User: How does this starting nanobody sit on its target, a DUF3783 domain-containing protein from Amedibacterium intestinale?

Target: MKHVLIYLGDETHKKEILEKICSELNLPHTFLDDEALNQSIGYLFQINGYHKKSSKESYHMSQDLMIFKEVEDEDILKLNNAIKENGIVMERKAMLTIHNQKWSLKDLLSEIIEEHAYFKNREELKEYLIQASHFKKDAYPFLIWKAFETSYQKAYITYTEEKDPDKLAKNLEDFKKILSNMKK

Starting binder: QVQLVESGGGSVQAGGSLRLSCVASGDTFSIRAMGWFRQAPGKEREGVAALRARSGIIYYADSVKGRFTVSLDNAKNTVYLQMNSLKPEDTALYYCAAGEPSFFGGLEESNYAYWGQGTQVTVSA

Computed backbone of the complex, before any changes:
Amino acid sequence: MKHVLIYLGDETHKKEILEKICSELNLPHTFLDDEALNQSIGYLFQINGYHKKSSKESYHMSQDLMIFKEVEDEDILKLNNAIKENGIVMERKAMLTIHNQKWSLKDLLSEIIEEHAYFKNREELKEYLIQASHFKKDAYPFLIWKAFETSYQKAYITYTEEKDPDKLAKNLEDFKKILSNMKK
Amino acid sequence: QVQLVESGGGSVQAGGSLRLSCVASGDTFSIRAMGWFRQAPGKEREGVAALRARSGIIYYADSVKGRFTVSLDNAKNTVYLQMNSLKPEDTALYYCAAGEPSFFGGLEESNYAYWGQGTQVTVSA
Repeated sequence: MKHVLIYLGDETHKKEILEKICSELNLPHTFLDDEALNQSIGYLFQINGYHKKSSKESYHMSQDLMIFKEVEDEDILKLNNAIKENGIVMERKAMLTIHNQKWSLKDLLSEIIEEHAYFKNREELKEYLIQASHFKKDAYPFLIWKAFETSYQKAYITYTEEKDPDKLAKNLEDFKKILSNMKK
Repeated sequence: QVQLVESGGGSVQAGGSLRLSCVASGDTFSIRAMGWFRQAPGKEREGVAALRARSGIIYYADSVKGRFTVSLDNAKNTVYLQMNSLKPEDTALYYCAAGEPSFFGGLEESNYAYWGQGTQVTVSA
């Protein structure tokens, strides 16, 4: 049976618009609260064999997420188009899989956030590399230029080869620090 | 090795719809993501939509949000691209792509190891 799970985090202003859209499209849907963050995706979709977990910890996450179970392509297209036409953005989307049924909502949303952050950091690093490619050696003191040249090479290798999100973020910050010291 | 075969391309008028299919065969257990890329004449190839097979995470390019949807049929090892409200700027050769286990997602071409031959989509004004 088709169903859409919606966690809004801090984006609670979207609730009325999304309720109207889903209702007009006859899309079965559930808005999830923070208690859902501890529950498996399988439990939240009421799949046989998944049970509610008790938890002593309270969580909150800022970001929104939509998860689709057995929703046809036509319905997804109508939903995505209606969201765009109403001037709201729902960036994080996932489909139910046999694998993610076991994941908690928190873990799924954390995975998406971490992945998006990696790509955001990688794009930022690219922008700084482009900016830095225009620096001229003879415009800077020798020692400043030598430190920059070493850092630029490391930043370039990081952009092309680094797959570890933490190392990418660290190397980005190191490069930005060097760039902030580029004084003629 | 993984082989990818696209189908469903063709010519349509602006505002029309097409549905692309891509069937994966060979060592399909190793596939962690599948997606669609396109290359218009004289342009770089760009990501259109992708889906990670295990986490279910979905990616769309901004230019196609609300008009295209990607889906995966795990039982058939088939990824689909439903394209609605087509525009002349959607004219391109559309490629299916698949990523290896170390792939970390997204619409970046370099994360995809296996590629189909492409299927042409032509949208007339």

Advisor: All structures and binding outcomes here are computed predictions, not experimental measurements. Numbering runs sequentially along each chain, without an antibody scheme.

The binder's CDR2 loop lies along a target strand, with G56 and I58 making backbone hydrogen bonds to target M95 and K93, respectively. Binder R52 and Y59 engage E115 on a target helix. In CDR3, F104 rests against target Y118, F119 and K163, while binder E108 pairs with target R122. The nanobody framework meets target D73 and L77.

User: What does R32→Y + R52→I + I58→M do to the binder?

Advisor: Beforehand, R32 in CDR1 has no stable contact, R52 forms a salt bridge with target E115, and I58 lies against target K93, A94 and M95. The variant is a better predicted binder and becomes the running best.

M58 keeps the strand contacts and also reaches target F68, while Y32 and I52 only graze the target. Framework N84 gains a hydrogen bond to target E74. Flexible methionine may fit the hydrophobic patch better than branched isoleucine, though no replacement is tested alone.

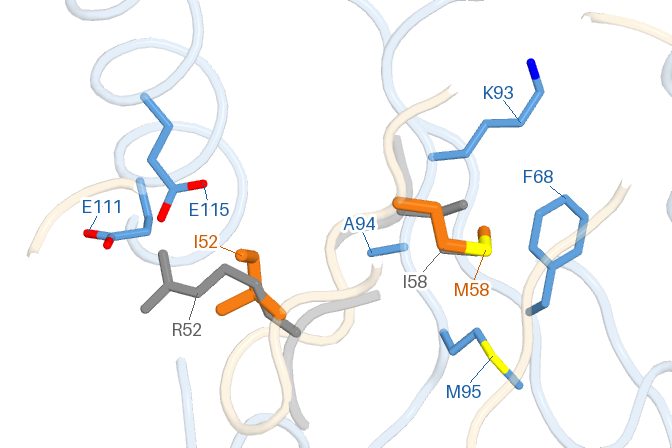
I58→M and R52→I near target F68, K93, M95 and E115, with old side chains gray, new ones orange and target residues blue. In every panel, a dashed line is a polar contact in that particular model; the text goes by what most predictions agree on, which may be fewer bonds.

User: What about N111→D in CDR3?

Advisor: Binder N111 only brushes target K163. Predicted binding is improved, and the replacement is carried forward.

D111 forms a salt bridge with target R122, so a negative charge probably suits this basic patch. CDR2 contacts also shift, with binder R54 moving from target H99 to W103 and pairing with target E111.

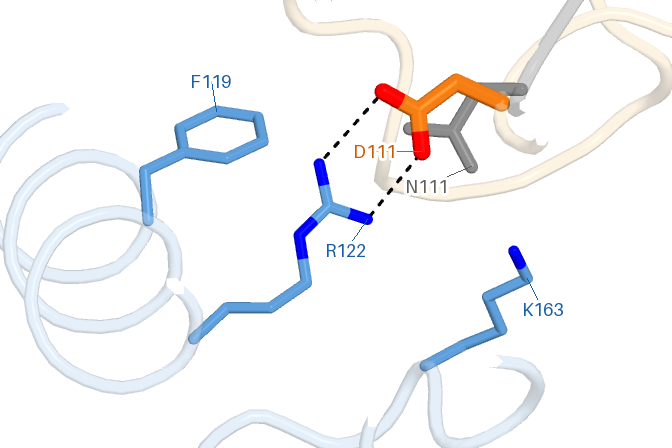
N111→D beside target F119, R122 and K163.

User: How does S55→R + M58→F + F103→K + F104→V fare?

Advisor: S55 hydrogen-bonds to target N100 and E115, and M58 covers target F68 and the strand. Binder F103 touches target E114 and P165, and F104 touches target Y118, F119 and P165. This is a large predicted loss, so the running best stands.

No reliable pose emerges, leaving the new contacts unknown. Crowding in CDR2 and lost aromatic packing in CDR3 are both possible causes.

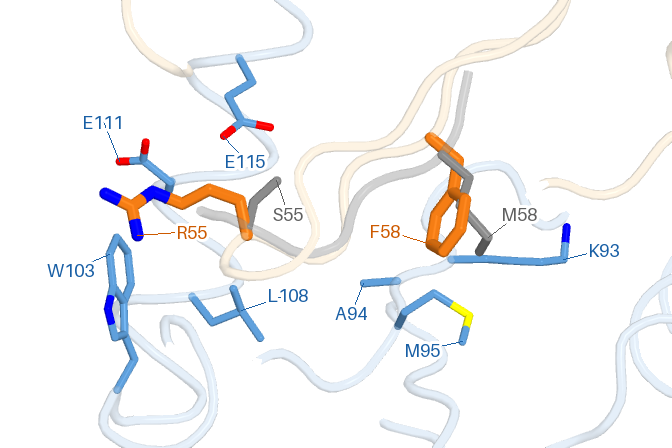
S55→R and M58→F laid onto the earlier design's pose, near target K93, M95, W103 and E115.

User: And R54→Y + M58→K + F104→G?

Advisor: R54 leans on target W103 and pairs with target E111, M58 sits by target F68, and F104 meets target Y118, F119 and P165. The variant is a far poorer predicted binder and is set aside.

Its placement is too uncertain to assign contacts. Putting a charged lysine into methionine's largely nonpolar site may be costly.

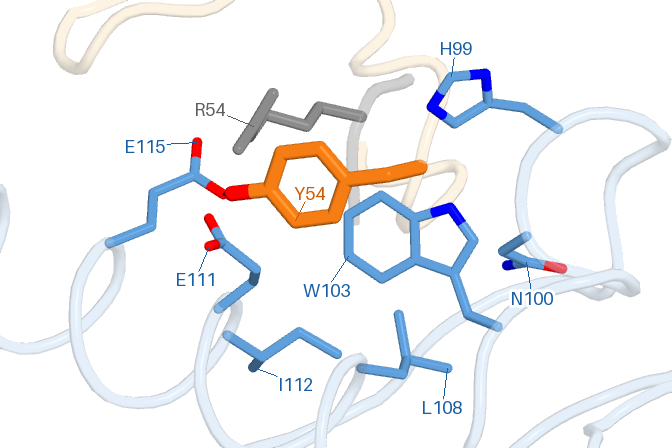
R54→Y near target H99, W103 and E111.

User: What happens with F103→Y + F104→G?

Advisor: The two binder rings together cover target E114, Y118, F119 and P165. Predicted binding is essentially unchanged, and the running best keeps both phenylalanines.

G104 makes little contact, but Y103 spreads across target E114, E115, Y118 and P165, and binder S110 gains a hydrogen bond to target R122. These may compensate for the missing ring.

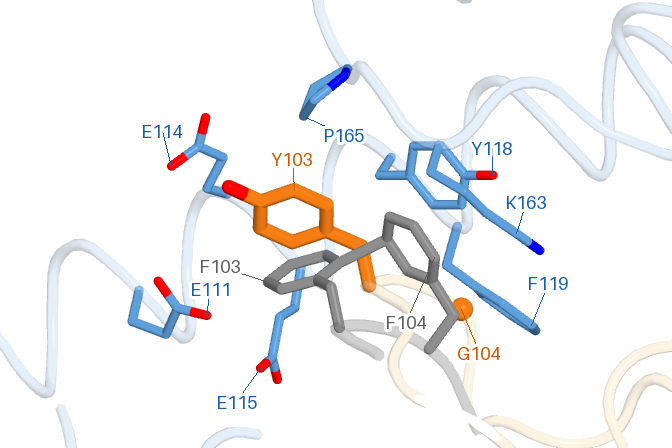
F103→Y and F104→G beside target E114, Y118, F119 and P165.

User: What about G56→Q + I57→T + Y59→F + F104→L?

Advisor: G56 bonds to the backbone of target M95, I57 touches target R92, K93 and I112, and both Y59 and F104 meet target F119. Predicted binding is greatly reduced, and nothing is kept.

There is no dependable pose to inspect. A side chain at binder position 56 might obstruct the close approach of the backbones, but the other replacements could also matter.

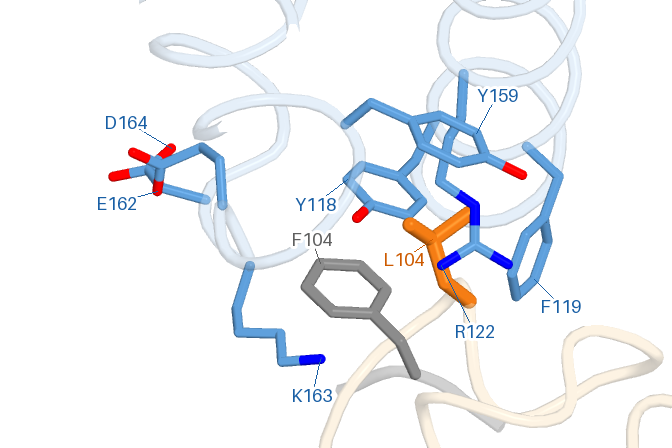
F104→L superimposed on the earlier design's pose, near target Y118, F119 and K163.

User: How does S55→E + F103→Y + F104→M compare?

Advisor: S55 bonds to target N100 and E115, while the two phenylalanines share target P165. The result is a predicted loss, leaving the running best in place.

E55 retains the backbone bond but sits near target E111 and E115, suggesting repulsion between acids. Binder Y103 has no lasting contact, and M104 lies against target E115, Y118 and F119.

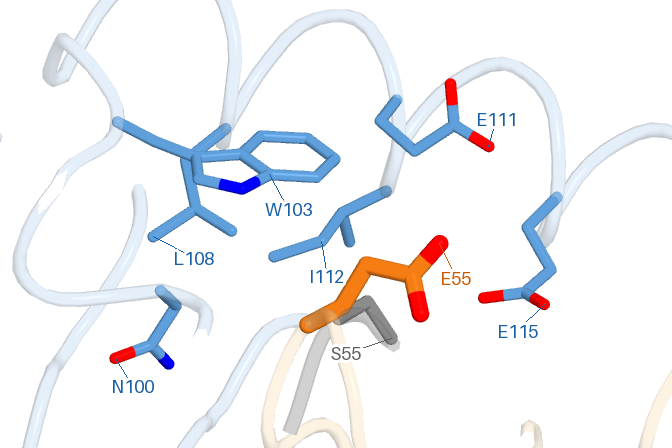
S55→E among target N100, L108, E111 and E115.

User: And S55→T + I57→L?

Advisor: S55 has those same two hydrogen bonds, and I57 rests on target R92, K93 and I112. This brings a predicted gain and a new running best.

T55 keeps both bonds and adds packing against target L108, E111, I112 and E115. L57 lies along target I112, E115, H116 and F119. Binder I52 also reaches target F119, and Y59 bonds to target E123. Threonine plausibly fills space while preserving the hydroxyl, and leucine may follow the helix better.

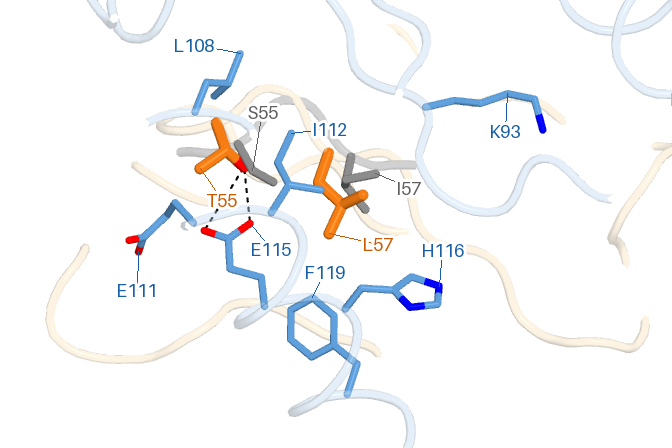
S55→T and I57→L near target L108, I112, E115, H116 and F119.

User: What does R54→F + T55→L + G106→L do?

Advisor: R54 contacts target W103 and E111, T55 bonds to target N100 and E115, and G106 skims target F119 and R122. Predicted binding is sharply reduced, so the variant is dropped.

All three new side chains find packing partners, but the salt bridge to target E111 and the hydrogen bond to target E115 disappear. Binder M58 loses its backbone bond, and I52 and L57 leave target F119. Added hydrophobic bulk apparently cannot make up for the disturbed CDR2 fit.

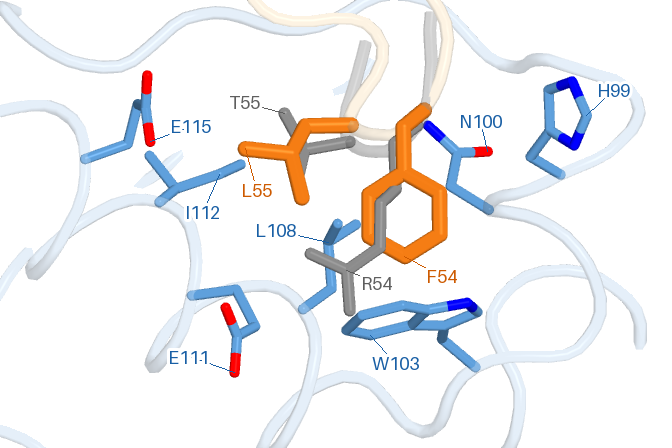
T55→L and R54→F beside target H99, W103, E111 and E115.

User: What about F104→L + E108→K + D111→E?

Advisor: F104 covers target E115, Y118, F119 and P165. Binder E108 pairs with target K126 and bonds to target Y159, while D111 pairs with target R122. The variant is a much poorer predicted binder and is not retained.

Binder K108 loses both polar links and brings positive charge near target R122, a likely penalty. Binder E111 switches to target K163, and I52, L57 and L104 all lack contact with target F119.

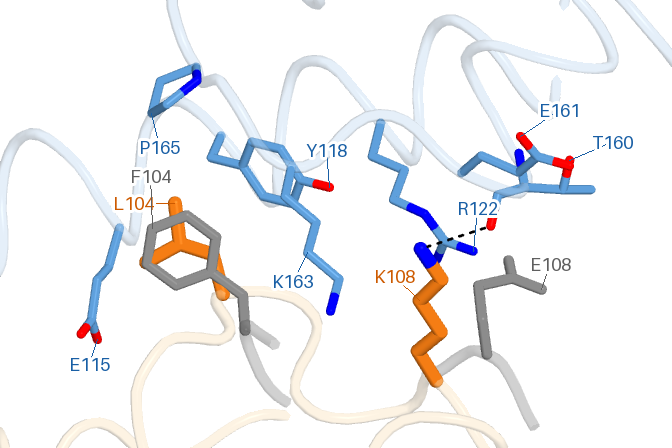
F104→L and E108→K near target Y118, R122, K163 and P165.

User: How about T55→L + M58→K + F104→G + G105→P?

Advisor: T55 bonds to target E115, M58 holds the target strand, F104 covers target Y118 and F119, and G105 just grazes the latter. A large predicted loss follows, and the running best stays.

L55 cannot supply the hydroxyl bond. K58 leaves the strand for target D73, which loses its salt bridge with framework R19. Although G104 bonds to target E115 and P105 touches target F119, these contacts seem insufficient to offset the disruption.

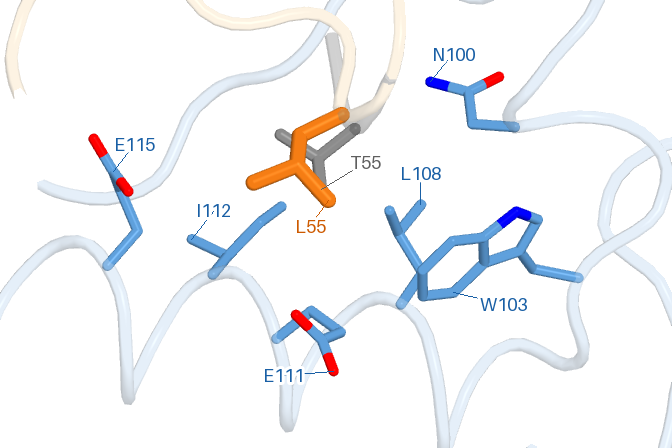
T55→L among target N100, L108, E111 and E115.

User: And F103→N + G106→T + D111→L?

Advisor: Binder F103 now touches target K163, G106 brushes target F119 and R122, and D111 pairs with that arginine. Predicted binding is reduced, so these are left behind.

T106 meets target F119, but binder I52 and L57 lose it, and N103 and L111 make only faint contact. Removing the salt bridge probably contributes, consistent with the earlier gain from aspartate.

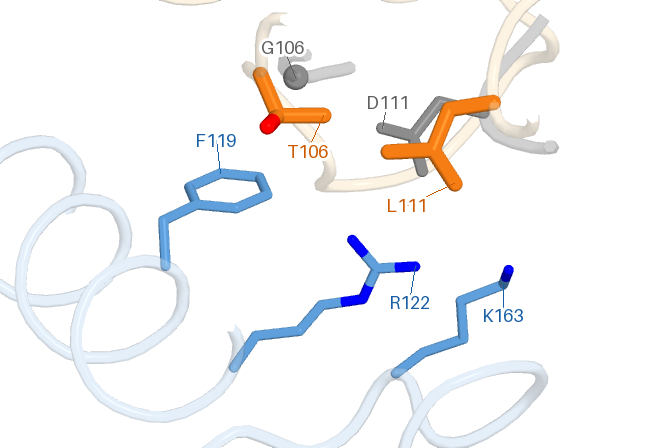
D111→L and G106→T beside target F119, R122 and K163.

User: What happens with A53→T + S102→G + F103→R + S110→R?

Advisor: The backbone of A53 bonds to target T97, F103 touches target K163, and neither serine has a stable contact. This variant is a better predicted binder and takes over as the running best.

T53 keeps the backbone bond, while G102 and R103 have no steady partner. R110 rests against target Y159 and bonds to its backbone, but also approaches the like-charged target R122. The contacts leave the source of the gain uncertain.

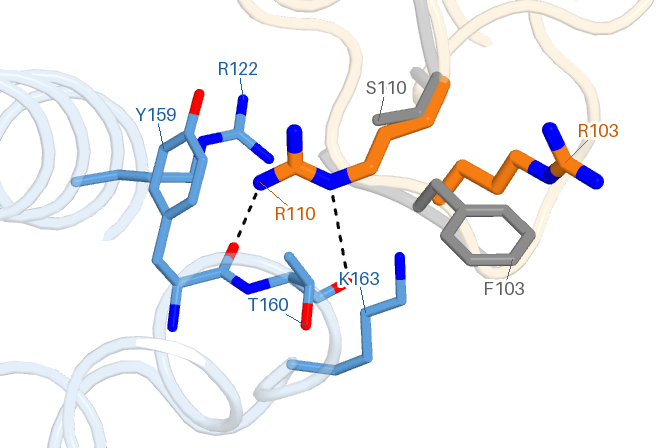
S110→R and F103→R with target R122, Y159, T160 and K163.

User: How does R54→E + G56→K + F104→Y + R110→N fare?

Advisor: R54 lies on target W103, G56 bonds to target M95, F104 covers target Y118, F119, K163 and P165, and R110 holds target Y159. The predicted loss is large, and the running best is retained.

No trustworthy pose is available. Lysine may crowd the strand pairing, and E54 may be repelled by target E111, but both ideas are conjecture.

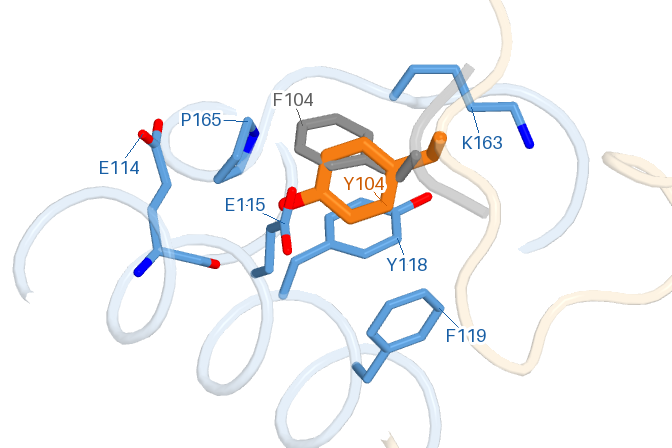
F104→Y near target Y118, F119, K163 and P165.

User: What about T28→I + E109→P?

Advisor: Neither T28 in CDR1 nor E109 in CDR3 steadily touches the target. Predicted binding is about the same, and neither replacement is adopted.

The new residues also lack partners. Binder R110 loses its contacts with target Y159 along with its proximity to target R122, so those effects may cancel or simply matter little.

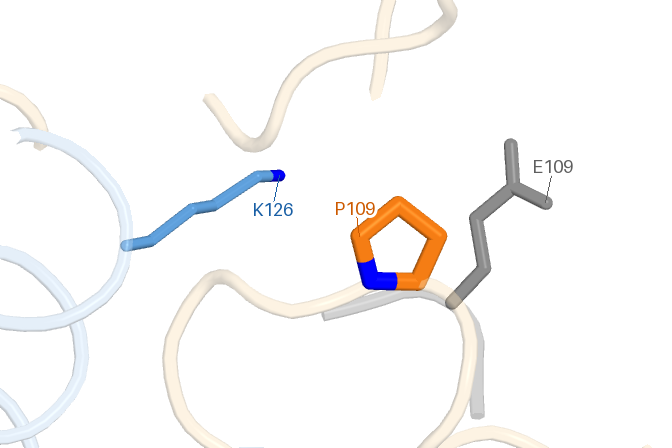
E109→P with target K126.

User: Which design is best overall?

Advisor: It carries R32→Y + R52→I + A53→T + S55→T + I57→L + I58→M + S102→G + F103→R + S110→R + N111→D. It is a far better predicted binder than the start, with a confidently modelled interface.

Final binder: QVQLVESGGGSVQAGGSLRLSCVASGDTFSIYAMGWFRQAPGKEREGVAALITRTGLMYYADSVKGRFTVSLDNAKNTVYLQMNSLKPEDTALYYCAAGEPGRFGGLEERDYAYWGQGTQVTVSA

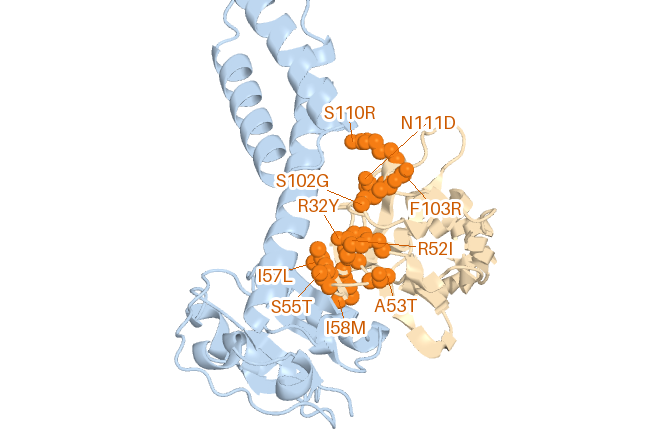
The whole final complex, with the target pale blue, the binder pale orange and side chains that differ from the start as orange spheres.

User: What does this target want from a binder?

Advisor: The predictions favor a CDR2 that fits both strand and helix. Binder G56 and M58 pair with the target backbone, with methionine reaching target F68. Position 55 suits a small hydroxyl side chain directed at target E115. Binder I52, L57 and Y59 gather around target F119, while the framework meets target D73, E74 and L77.

In CDR3, they favor acidic E108 and D111 facing target K126 and R122, plus an aromatic ring against target Y118, supplied by F104 or apparently by tyrosine at 103.

They argue against acid or bulk at binder position 55, large side chains at 56, lysine at 58 and removing the acids at 108 and 111. Only N111→D is tested alone, so the other preferences are inferences from combined replacements.